# An antibody meets an iron-sulfur cluster repair protein

The target is the iron-sulfur cluster repair di-iron protein of Gemmatirosa kalamazoonensis, or possibly one domain of it: MSGVRGAAGSLSDGRESRPIPRVDPATTVNELLRQHPAVASVLDGFGIDACCGGARTLRDAAREDGADCCAFVAALEWALFDEE

The starting binder is an antibody Fv: VH: QVQLKESGPGLVQPSQTLSLTCTVSGFSLTTSVVNWVRQATGRGLEWMGGVFGKNYKLYNSALKSRLTITRDTSKSQVFLKMHSLQSEDTATYYCARLTFDEENYATAFDAWGQGTTVTVSS VL: DIQMTQSPASLSASLGETVTIECRASEDIYGELAWYQQKPGKSPQLLIYNADILETGVPSRFSGSGSGTQYSLKINSLQSEDVASYFCQHGYTPPLTFGGGTKLELK

Folding the sequences together gives this model.
Amino acid sequence: MSGVRGAAGSLSDGRESRPIPRVDPATTVNELLRQHPAVASVLDGFGIDACCGGARTLRDAAREDGADCCAFVAALEWALFDEE
Amino acid sequence: QVQLKESGPGLVQPSQTLSLTCTVSGFSLTTSVVNWVRQATGRGLEWMGGVFGKNYKLYNSALKSRLTITRDTSKSQVFLKMHSLQSEDTATYYCARLTFDEENYATAFDAWGQGTTVTVSS
Amino acid sequence: DIQMTQSPASLSASLGETVTIECRASEDIYGELAWYQQKPGKSPQLLIYNADILETGVPSRFSGSGSGTQYSLKINSLQSEDVASYFCQHGYTPPLTFGGGTKLELK
Repeated sequence: MSGVRGAAGSLSDGRESRPIPRVDPATTVNELLRQHPAVASVLDGFGIDACCGGARTLRDAAREDGADCCAFVAALEWALFDEE
Repeated sequence: QVQLKESGPGLVQPSQTLSLTCTVSGFSLTTSVVNWVRQATGRGLEWMGGVFGKNYKLYNSALKSRLTITRDTSKSQVFLKMHSLQSEDTATYYCARLTFDEENYATAFDAWGQGTTVTVSS
Repeated sequence: DIQMTQSPASLSASLGETVTIECRASEDIYGELAWYQQKPGKSPQLLIYNADILETGVPSRFSGSGSGTQYSLKINSLQSEDVASYFCQHGYTPPLTFGGGTKLELK
């Protein structure tokens, strides 16, 4: 569950991996929130400052705000899976 | 070295609250995730839940209504409280570190405590 | 919730034999599967994660394979220290459920 391996969509031939796209740690906090507002609870639970720090990548935000990036990304992916 | 150790009462009465402590060393709770897993004869291993990051909590839905997991990172301790104990809660309780391998994006319990056995008497 | 079914529940084998333990998930877990060994009286220990990657220090006679809903743990050339219970566990989405276990004994 910690990783996303490739993009997910309908299960058609030749498509690899999970139903939910893997969360890219290089995307920004603001971009993820824009696409999936429900992740706000994960951001709050991990102590990620999205108010003034939303332009940071997920990786940088986790590092700067004292969160384990891989646990953070896994929790984000789990929250996105629950939205399905 | 990485160590986890569970402590708490071995014998409790039905309807009481279980309180367990997991004390860790060799790694920091601020950057690592510790979950609780229990093992009852005939039921096998059951994931209970944990605190992820600062205060993001996930619980097994079957236990969520009576389970609280907290931590004190300055004391290197993770706590479990479970209310309304019954005989089916008799088990060995483990705390275990859940690891996330950035290179392979794997999630597994790579370090386990020795376990503490809790018996719920009649 | 994703259920994990292990088979067999128990097995006996002789030293030097190859044994295989199966694990089936009720839905696709995309290779996010771990195997644990639990020797009598001890806590579980990680053997394999991500279906086929050996944890550091695990003997190479252990191997994992599988994809989708079907996974296997294989022990080549069984040794006496391999007497244990073995559990699979998916890490795909909470709850992180375990298989019922397989008890391995020597003949």

Heavy-chain residues carry the prefix H:, light-chain residues L:, and target residues no prefix. Numbering is sequential along each chain. Every structure and binding outcome here comes from computer prediction, with nothing measured.

The site combines a largely hydrophobic helical surface, including Phe46 and Trp78, with a loop bearing Arg18 and Arg22. At the start, CDR-H2 lies against Gly45 and Phe46, CDR-H3 covers the stretch from Cys70 to Trp78, CDR-L3 meets Trp78 and Phe81, and CDR-L1 faces the arginines. Each trial makes one mutation in the running best, initially the starting Fv, and is compared with it.

## The light-chain loops and the aromatic patch

Trial 1, L:Tyr30Glu, makes the antibody more likely to bind, by the model. The tyrosine rests against Arg18 and Pro19, whereas the glutamate forms a salt bridge with Arg22. The pose shifts: L:Glu32 switches its salt bridge from Arg18 to Arg22, L:Tyr92 gains a hydrogen bond to the Ile20 backbone, and H:Tyr56 reaches Ser41. Gathering negative charge around Arg22 plausibly seats the light chain better on this basic loop. The mutation joins the running best.

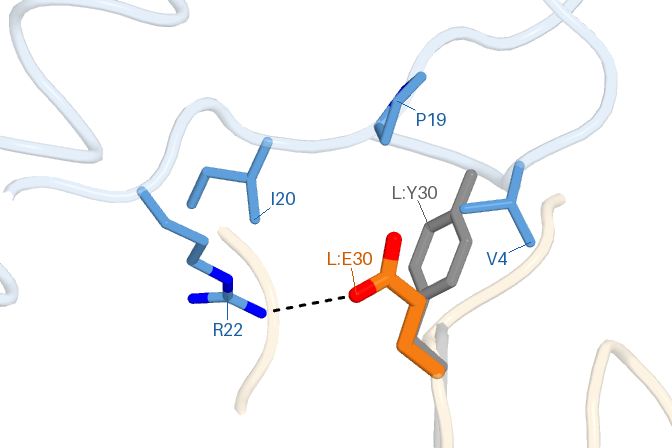
L:Tyr30Glu with target Pro19, Ile20 and Arg22, the old binder laid onto the new pose, shows the old side chain in gray, the new in orange and the target in blue. Each close-up shows one of several predicted models, with close polar atoms joined by dashes; a bond that most other predictions lack is treated as absent in the text.

In trial 2, L:Thr93Val leaves the predicted chance of binding about the same. Threonine touches Phe81, and the similarly sized but nonpolar valine adds Ile20 and Trp78 in a shifted pose. The extra packing brings no clear benefit, so threonine stays.

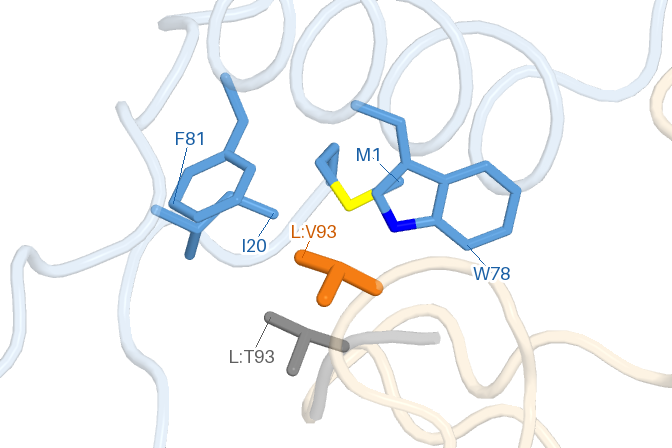
L:Thr93Val beside target Ile20, Trp78 and Phe81.

Trial 3 tests H:Phe52Tyr in CDR-H2, and the model finds binding about as likely as before. Either ring lies against Phe46 and Trp78, although the pose moves and H:Tyr105 picks up Arg5. The shared ring seems to do the work, and phenylalanine is retained.

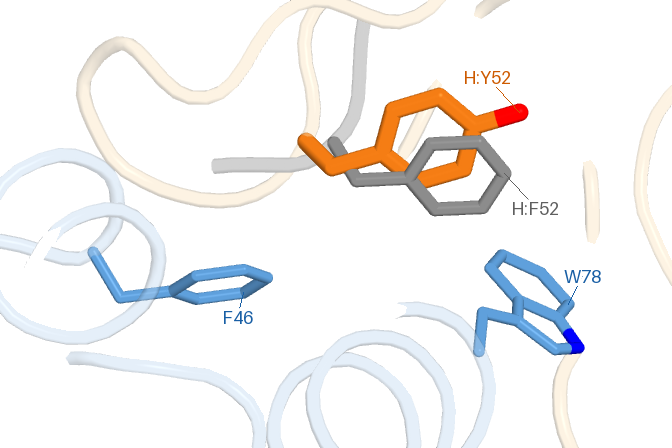
H:Phe52Tyr with target Phe46 and Trp78.

With L:Gly31Asp, trial 4, the modelled likelihood of binding hardly moves. This CDR-L1 position sits between the glutamates that engage Arg22, yet neither glycine nor aspartate keeps hold of the target. Simply adding negative charge nearby appears insufficient, and the mutation is dropped.

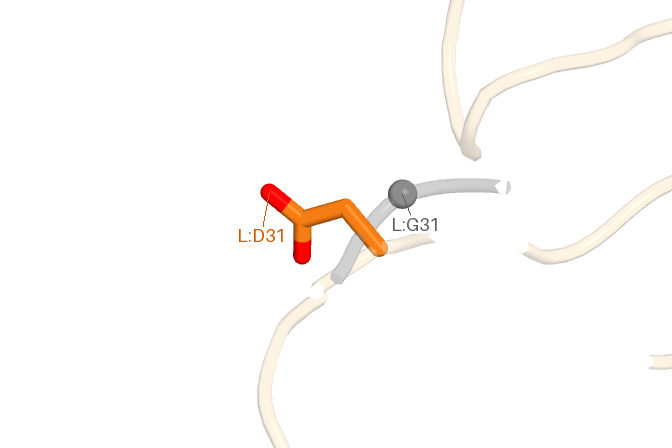
L:Gly31Asp, with no target residue near enough to draw.

## The heavy-chain loops on the helices

Trial 5, H:Gly53Lys, is far less likely to bind, by the model. This CDR-H2 glycine only grazes Gly45 and Phe46. The lysine variant yields no reliable pose, so its contacts cannot be read, but a long, charged side chain may have no room so close to the target.

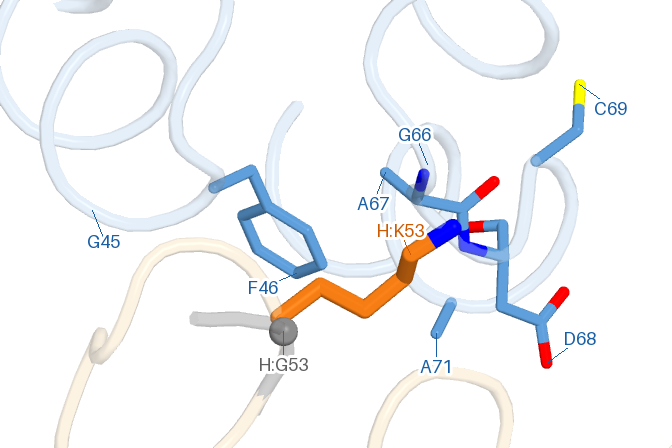
H:Gly53Lys laid onto the earlier pose, near target Gly45, Phe46 and Asp68.

H:Glu102Gln, in trial 6, makes little difference to predicted binding. Both side chains reach from CDR-H3 to Cys70, while elsewhere L:Glu32 gains a salt bridge with Arg5. The Cys70 contact apparently needs no charge. The running best keeps glutamate.

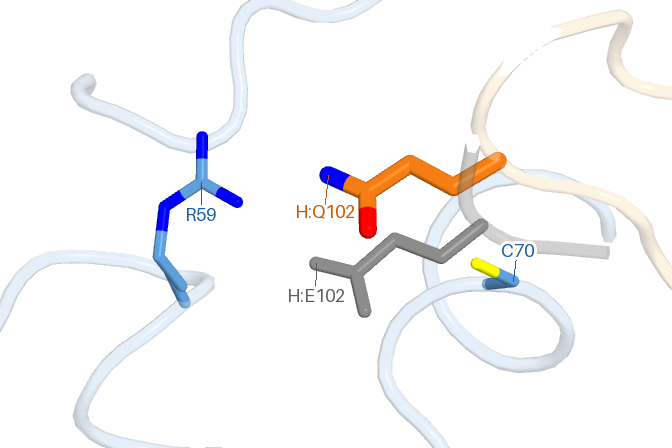
H:Glu102Gln with target Arg59 and Cys70.

Trial 7 introduces H:Tyr56Arg, and the model rates binding much less likely. The CDR-H2 tyrosine spreads across Ser41, Val42, Gly45, Phe46 and Ala75, and its backbone hydrogen-bonds to that of Gly45. With arginine, the antibody cannot be placed with confidence. A flexible cation is probably a poor substitute for a ring on this mostly nonpolar patch.

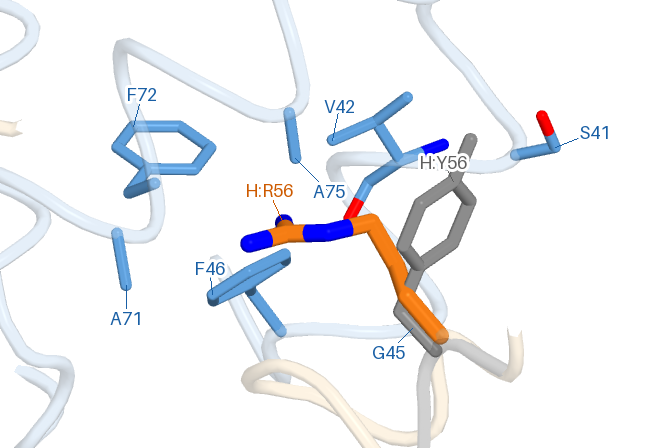
H:Tyr56Arg laid onto the earlier pose, among target Ser41, Val42, Gly45, Phe46 and Ala75.

In trial 8, H:Gly53Thr sharply lowers the predicted likelihood of binding. Threonine presses on Phe46, which glycine merely brushes, but the pose shifts. H:Lys54 loses its backbone hydrogen bond with Gly45, H:Tyr56 leaves Ser41, and H:Phe100 leaves Trp78. Together with the lysine result, this suggests that the loop needs glycine's small size or backbone freedom to sit properly.

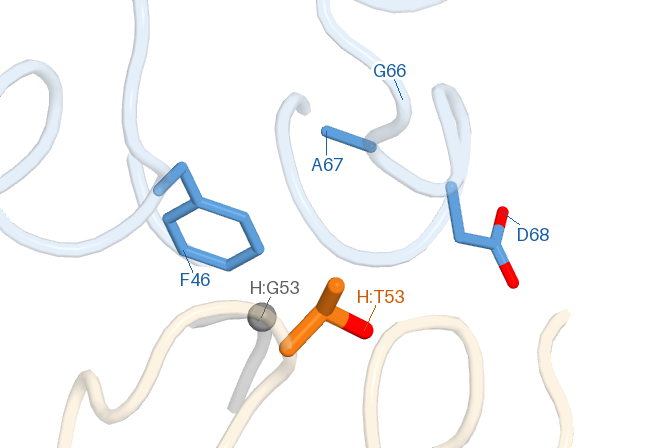
H:Gly53Thr with target Phe46, Gly66, Ala67 and Asp68.

Trial 9 makes H:Leu58Asp, giving a design far less likely to bind in the model. Leucine, also in CDR-H2, leans on Trp78. Aspartate finds no lasting partner, and H:Tyr56 slips off Ser41 as the pose changes. A short carboxylate that prefers water presumably cannot replace hydrophobic cover for the tryptophan ring. None of these CDR-H2 mutations is kept.

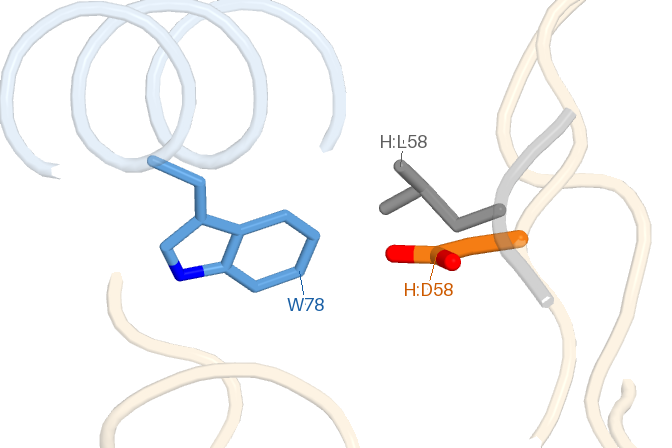
H:Leu58Asp beside target Trp78.

## The basic rim and the helical face

Trial 10, H:Tyr105Trp, leaves the antibody about as likely to bind, by the model. In the running best, this CDR-H3 tyrosine only skims Arg22 and Glu77. Tryptophan lies against Arg5 in an altered pose, but that contact near the target's N-terminus offers no evident advantage, and tyrosine stays.

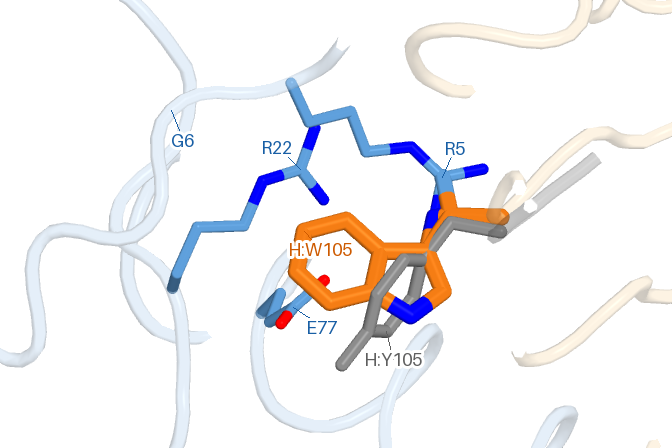
H:Tyr105Trp with target Arg5, Gly6, Arg22 and Glu77.

For H:Tyr56Ala, trial 11, the prediction is that binding becomes far less likely. Alanine preserves the backbone hydrogen bond and still touches Gly45 and Phe46, but gives up Ser41, Val42 and Ala75. The pose moves, and H:Lys54 comes off Phe46. Since the backbone bond survives, the loss points to the value of the tyrosine side chain itself.

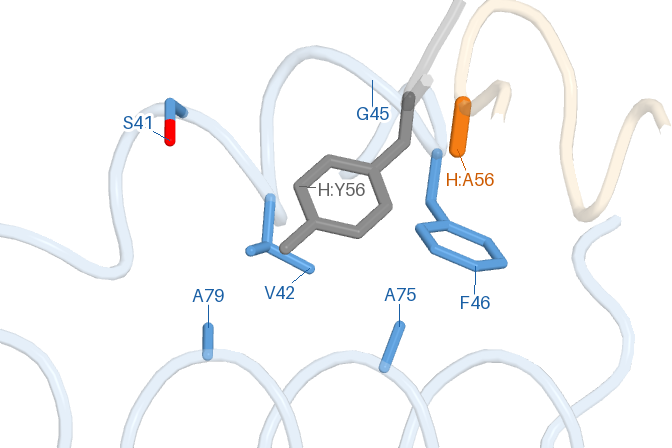
H:Tyr56Ala among target Ser41, Val42, Gly45, Phe46 and Ala75.

Trial 12 tries L:Glu32Ser, with essentially no change in the modelled chance of binding. The glutamate's salt bridge to Arg22 disappears, the pose shifts, and serine makes no stable contact. L:Glu30 may be partner enough for that arginine. The running best retains L:Glu32.

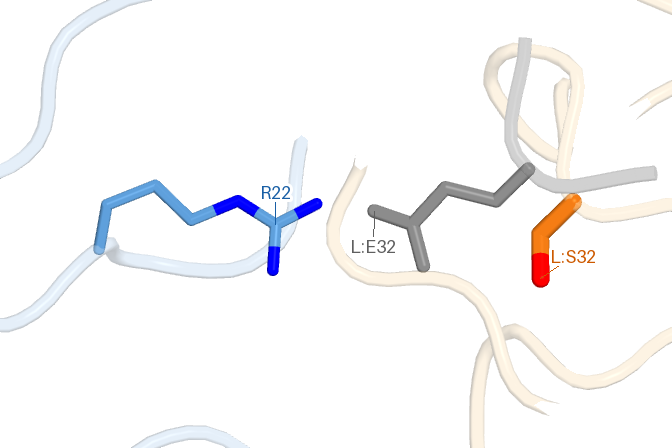
L:Glu32Ser with target Arg22.

H:Tyr56Asn, in trial 13, leaves the design much less likely to bind, according to the model. The tyrosine's broad contact around Val42 and Phe46 gives way to a complex with no dependable pose. Asparagine is neutral, so unwanted charge cannot be the whole explanation at this position. Lost aromatic surface fits arginine, alanine and asparagine alike.

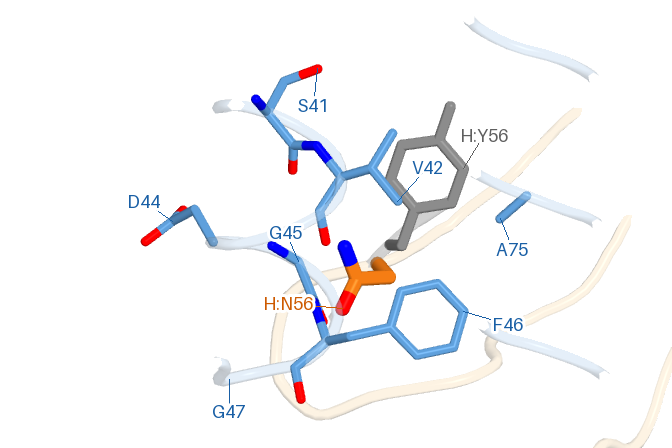
H:Tyr56Asn laid onto the earlier pose, near target Val42, Gly45, Phe46 and Ala75.

Trial 14, H:Phe100Tyr, makes binding less likely in the model. Phenylalanine extends from CDR-H3 over Cys70, Ala71, Ala74 and Trp78, whereas tyrosine only brushes Asp68. In the shifted pose, H:Val33 meets Asp68, but H:Glu102 loses Cys70 and H:Tyr56 loses Ser41. The added hydroxyl may not fit where the ring's tip sits. Phenylalanine remains.

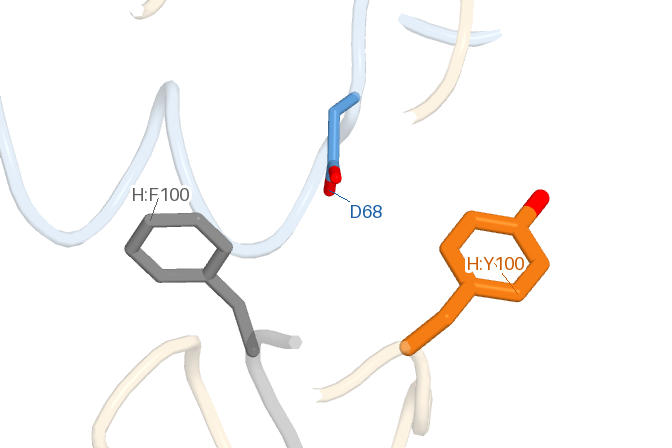
H:Phe100Tyr with target Asp68, the old binder laid onto the new pose.

In trial 15, H:Tyr56Asp produces a steep fall in the predicted likelihood of binding. No trustworthy pose emerges. Aspartate lacks the ring that covers Val42, Phe46 and Ala75, and burying its charge there would probably add a further cost. H:Tyr56 stays in the running best.

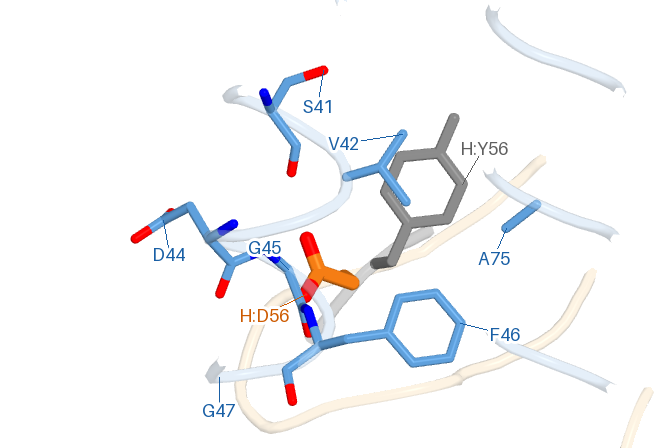
H:Tyr56Asp laid onto the earlier pose, near target Val42, Asp44, Gly45 and Phe46.

## CDR-H3 and CDR-L3 around Trp78

Trial 16 brings H:Thr107Pro, and the model judges the antibody more likely to bind. Threonine scarcely reaches Trp78, while proline settles against it. Nearby, H:Tyr105 gains contact with Cys70, Val73 and Ala74. Proline's ring suits an aromatic partner, and its restricted backbone may also hold CDR-H3 against the helix, though this trial cannot separate those effects. The mutation is carried forward.

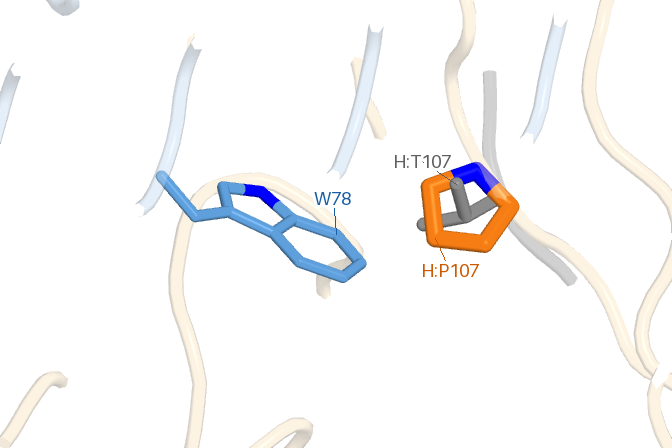
H:Thr107Pro beside target Trp78.

With H:Phe100Asn, trial 17, predicted binding is about as likely as for the new running best. Phenylalanine, now covering Cys70, Ala71 and Ala74, gives way to an asparagine that touches Asp68 and hydrogen-bonds to the Cys70 backbone. As the pose shifts, H:Thr31 meets Gly66, H:Val33 meets Asp68 and H:Leu98 meets Ala71. In exchange, H:Lys54 loses Phe46, H:Tyr56 loses Ser41 and H:Glu102 loses Cys70.

These gains and losses seem to balance, and phenylalanine is kept. A ring is apparently not essential here, although asparagine is tested with H:Pro107 present and tyrosine without it, so they are not directly comparable.

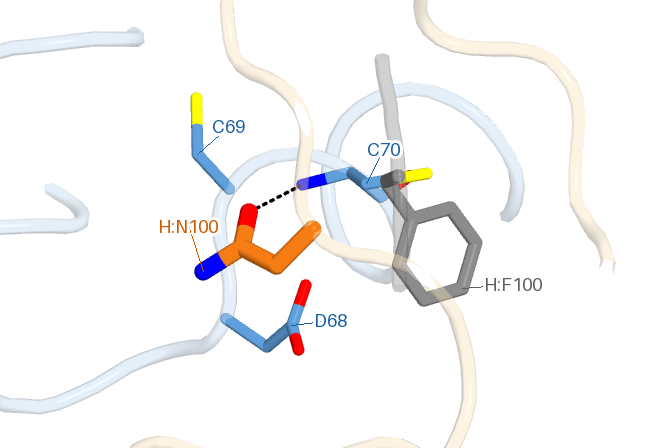
H:Phe100Asn with target Asp68, Cys69 and Cys70, the old binder laid onto the new pose.

Trial 18, L:Tyr92Lys, has no clear effect on the modelled likelihood of binding. Both CDR-L3 residues touch Ile20 and hydrogen-bond to Trp78 through their backbone. Lysine trades the hydrogen bond to the Ile20 backbone for one to that of Arg18, and reaches Phe81. Meanwhile, L:Glu30 gains Pro19 and a hydrogen bond to the Ile20 backbone, and the H:Asn104 backbone bonds to Arg22. This edge seems to accept alternative polar networks. Tyrosine stays.

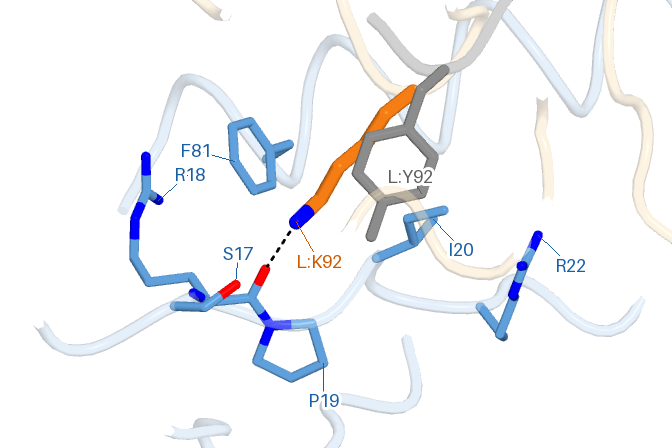
L:Tyr92Lys with target Arg18, Pro19, Ile20, Arg22 and Phe81.

## The interface as a whole

The best design overall carries L:Tyr30Glu and H:Thr107Pro, and by the model it is far more likely to bind than the starting Fv. Its interface is predicted with confidence.

Its sequence is: VH: QVQLKESGPGLVQPSQTLSLTCTVSGFSLTTSVVNWVRQATGRGLEWMGGVFGKNYKLYNSALKSRLTITRDTSKSQVFLKMHSLQSEDTATYYCARLTFDEENYAPAFDAWGQGTTVTVSS VL: DIQMTQSPASLSASLGETVTIECRASEDIEGELAWYQQKPGKSPQLLIYNADILETGVPSRFSGSGSGTQYSLKINSLQSEDVASYFCQHGYTPPLTFGGGTKLELK

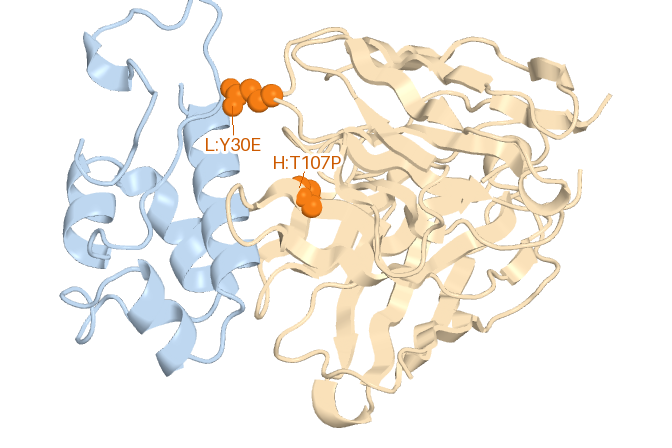
The whole final complex, with the target in pale blue, the binder in pale orange and the side chains from L:Tyr30Glu and H:Thr107Pro as orange spheres.

The predictions favor a binder that fits CDR-H2 closely against Gly45 and Phe46. That means glycine at H:53, backbone hydrogen bonds from H:Lys54, H:Asn55 and H:Tyr56 to Gly45, and the broad ring of H:Tyr56 across the neighboring surface. Around Trp78, they favor nonpolar cover from H:Leu58 and H:Pro107, alongside L:Pro94 and either phenylalanine or tyrosine at H:52. At the basic loop, they favor an acid placed to reach Arg22, as L:Glu30 is.

There is more latitude at H:102, H:105, L:31, L:32, L:92 and L:93, where the mutations tried change little. H:100 accepts phenylalanine or, with H:Pro107, asparagine, but fares worse with tyrosine in the setting tested. Above all, the predictions argue against adding bulk at H:53, replacing H:Tyr56 with a small or charged residue, and putting an acid at H:58 beside Trp78.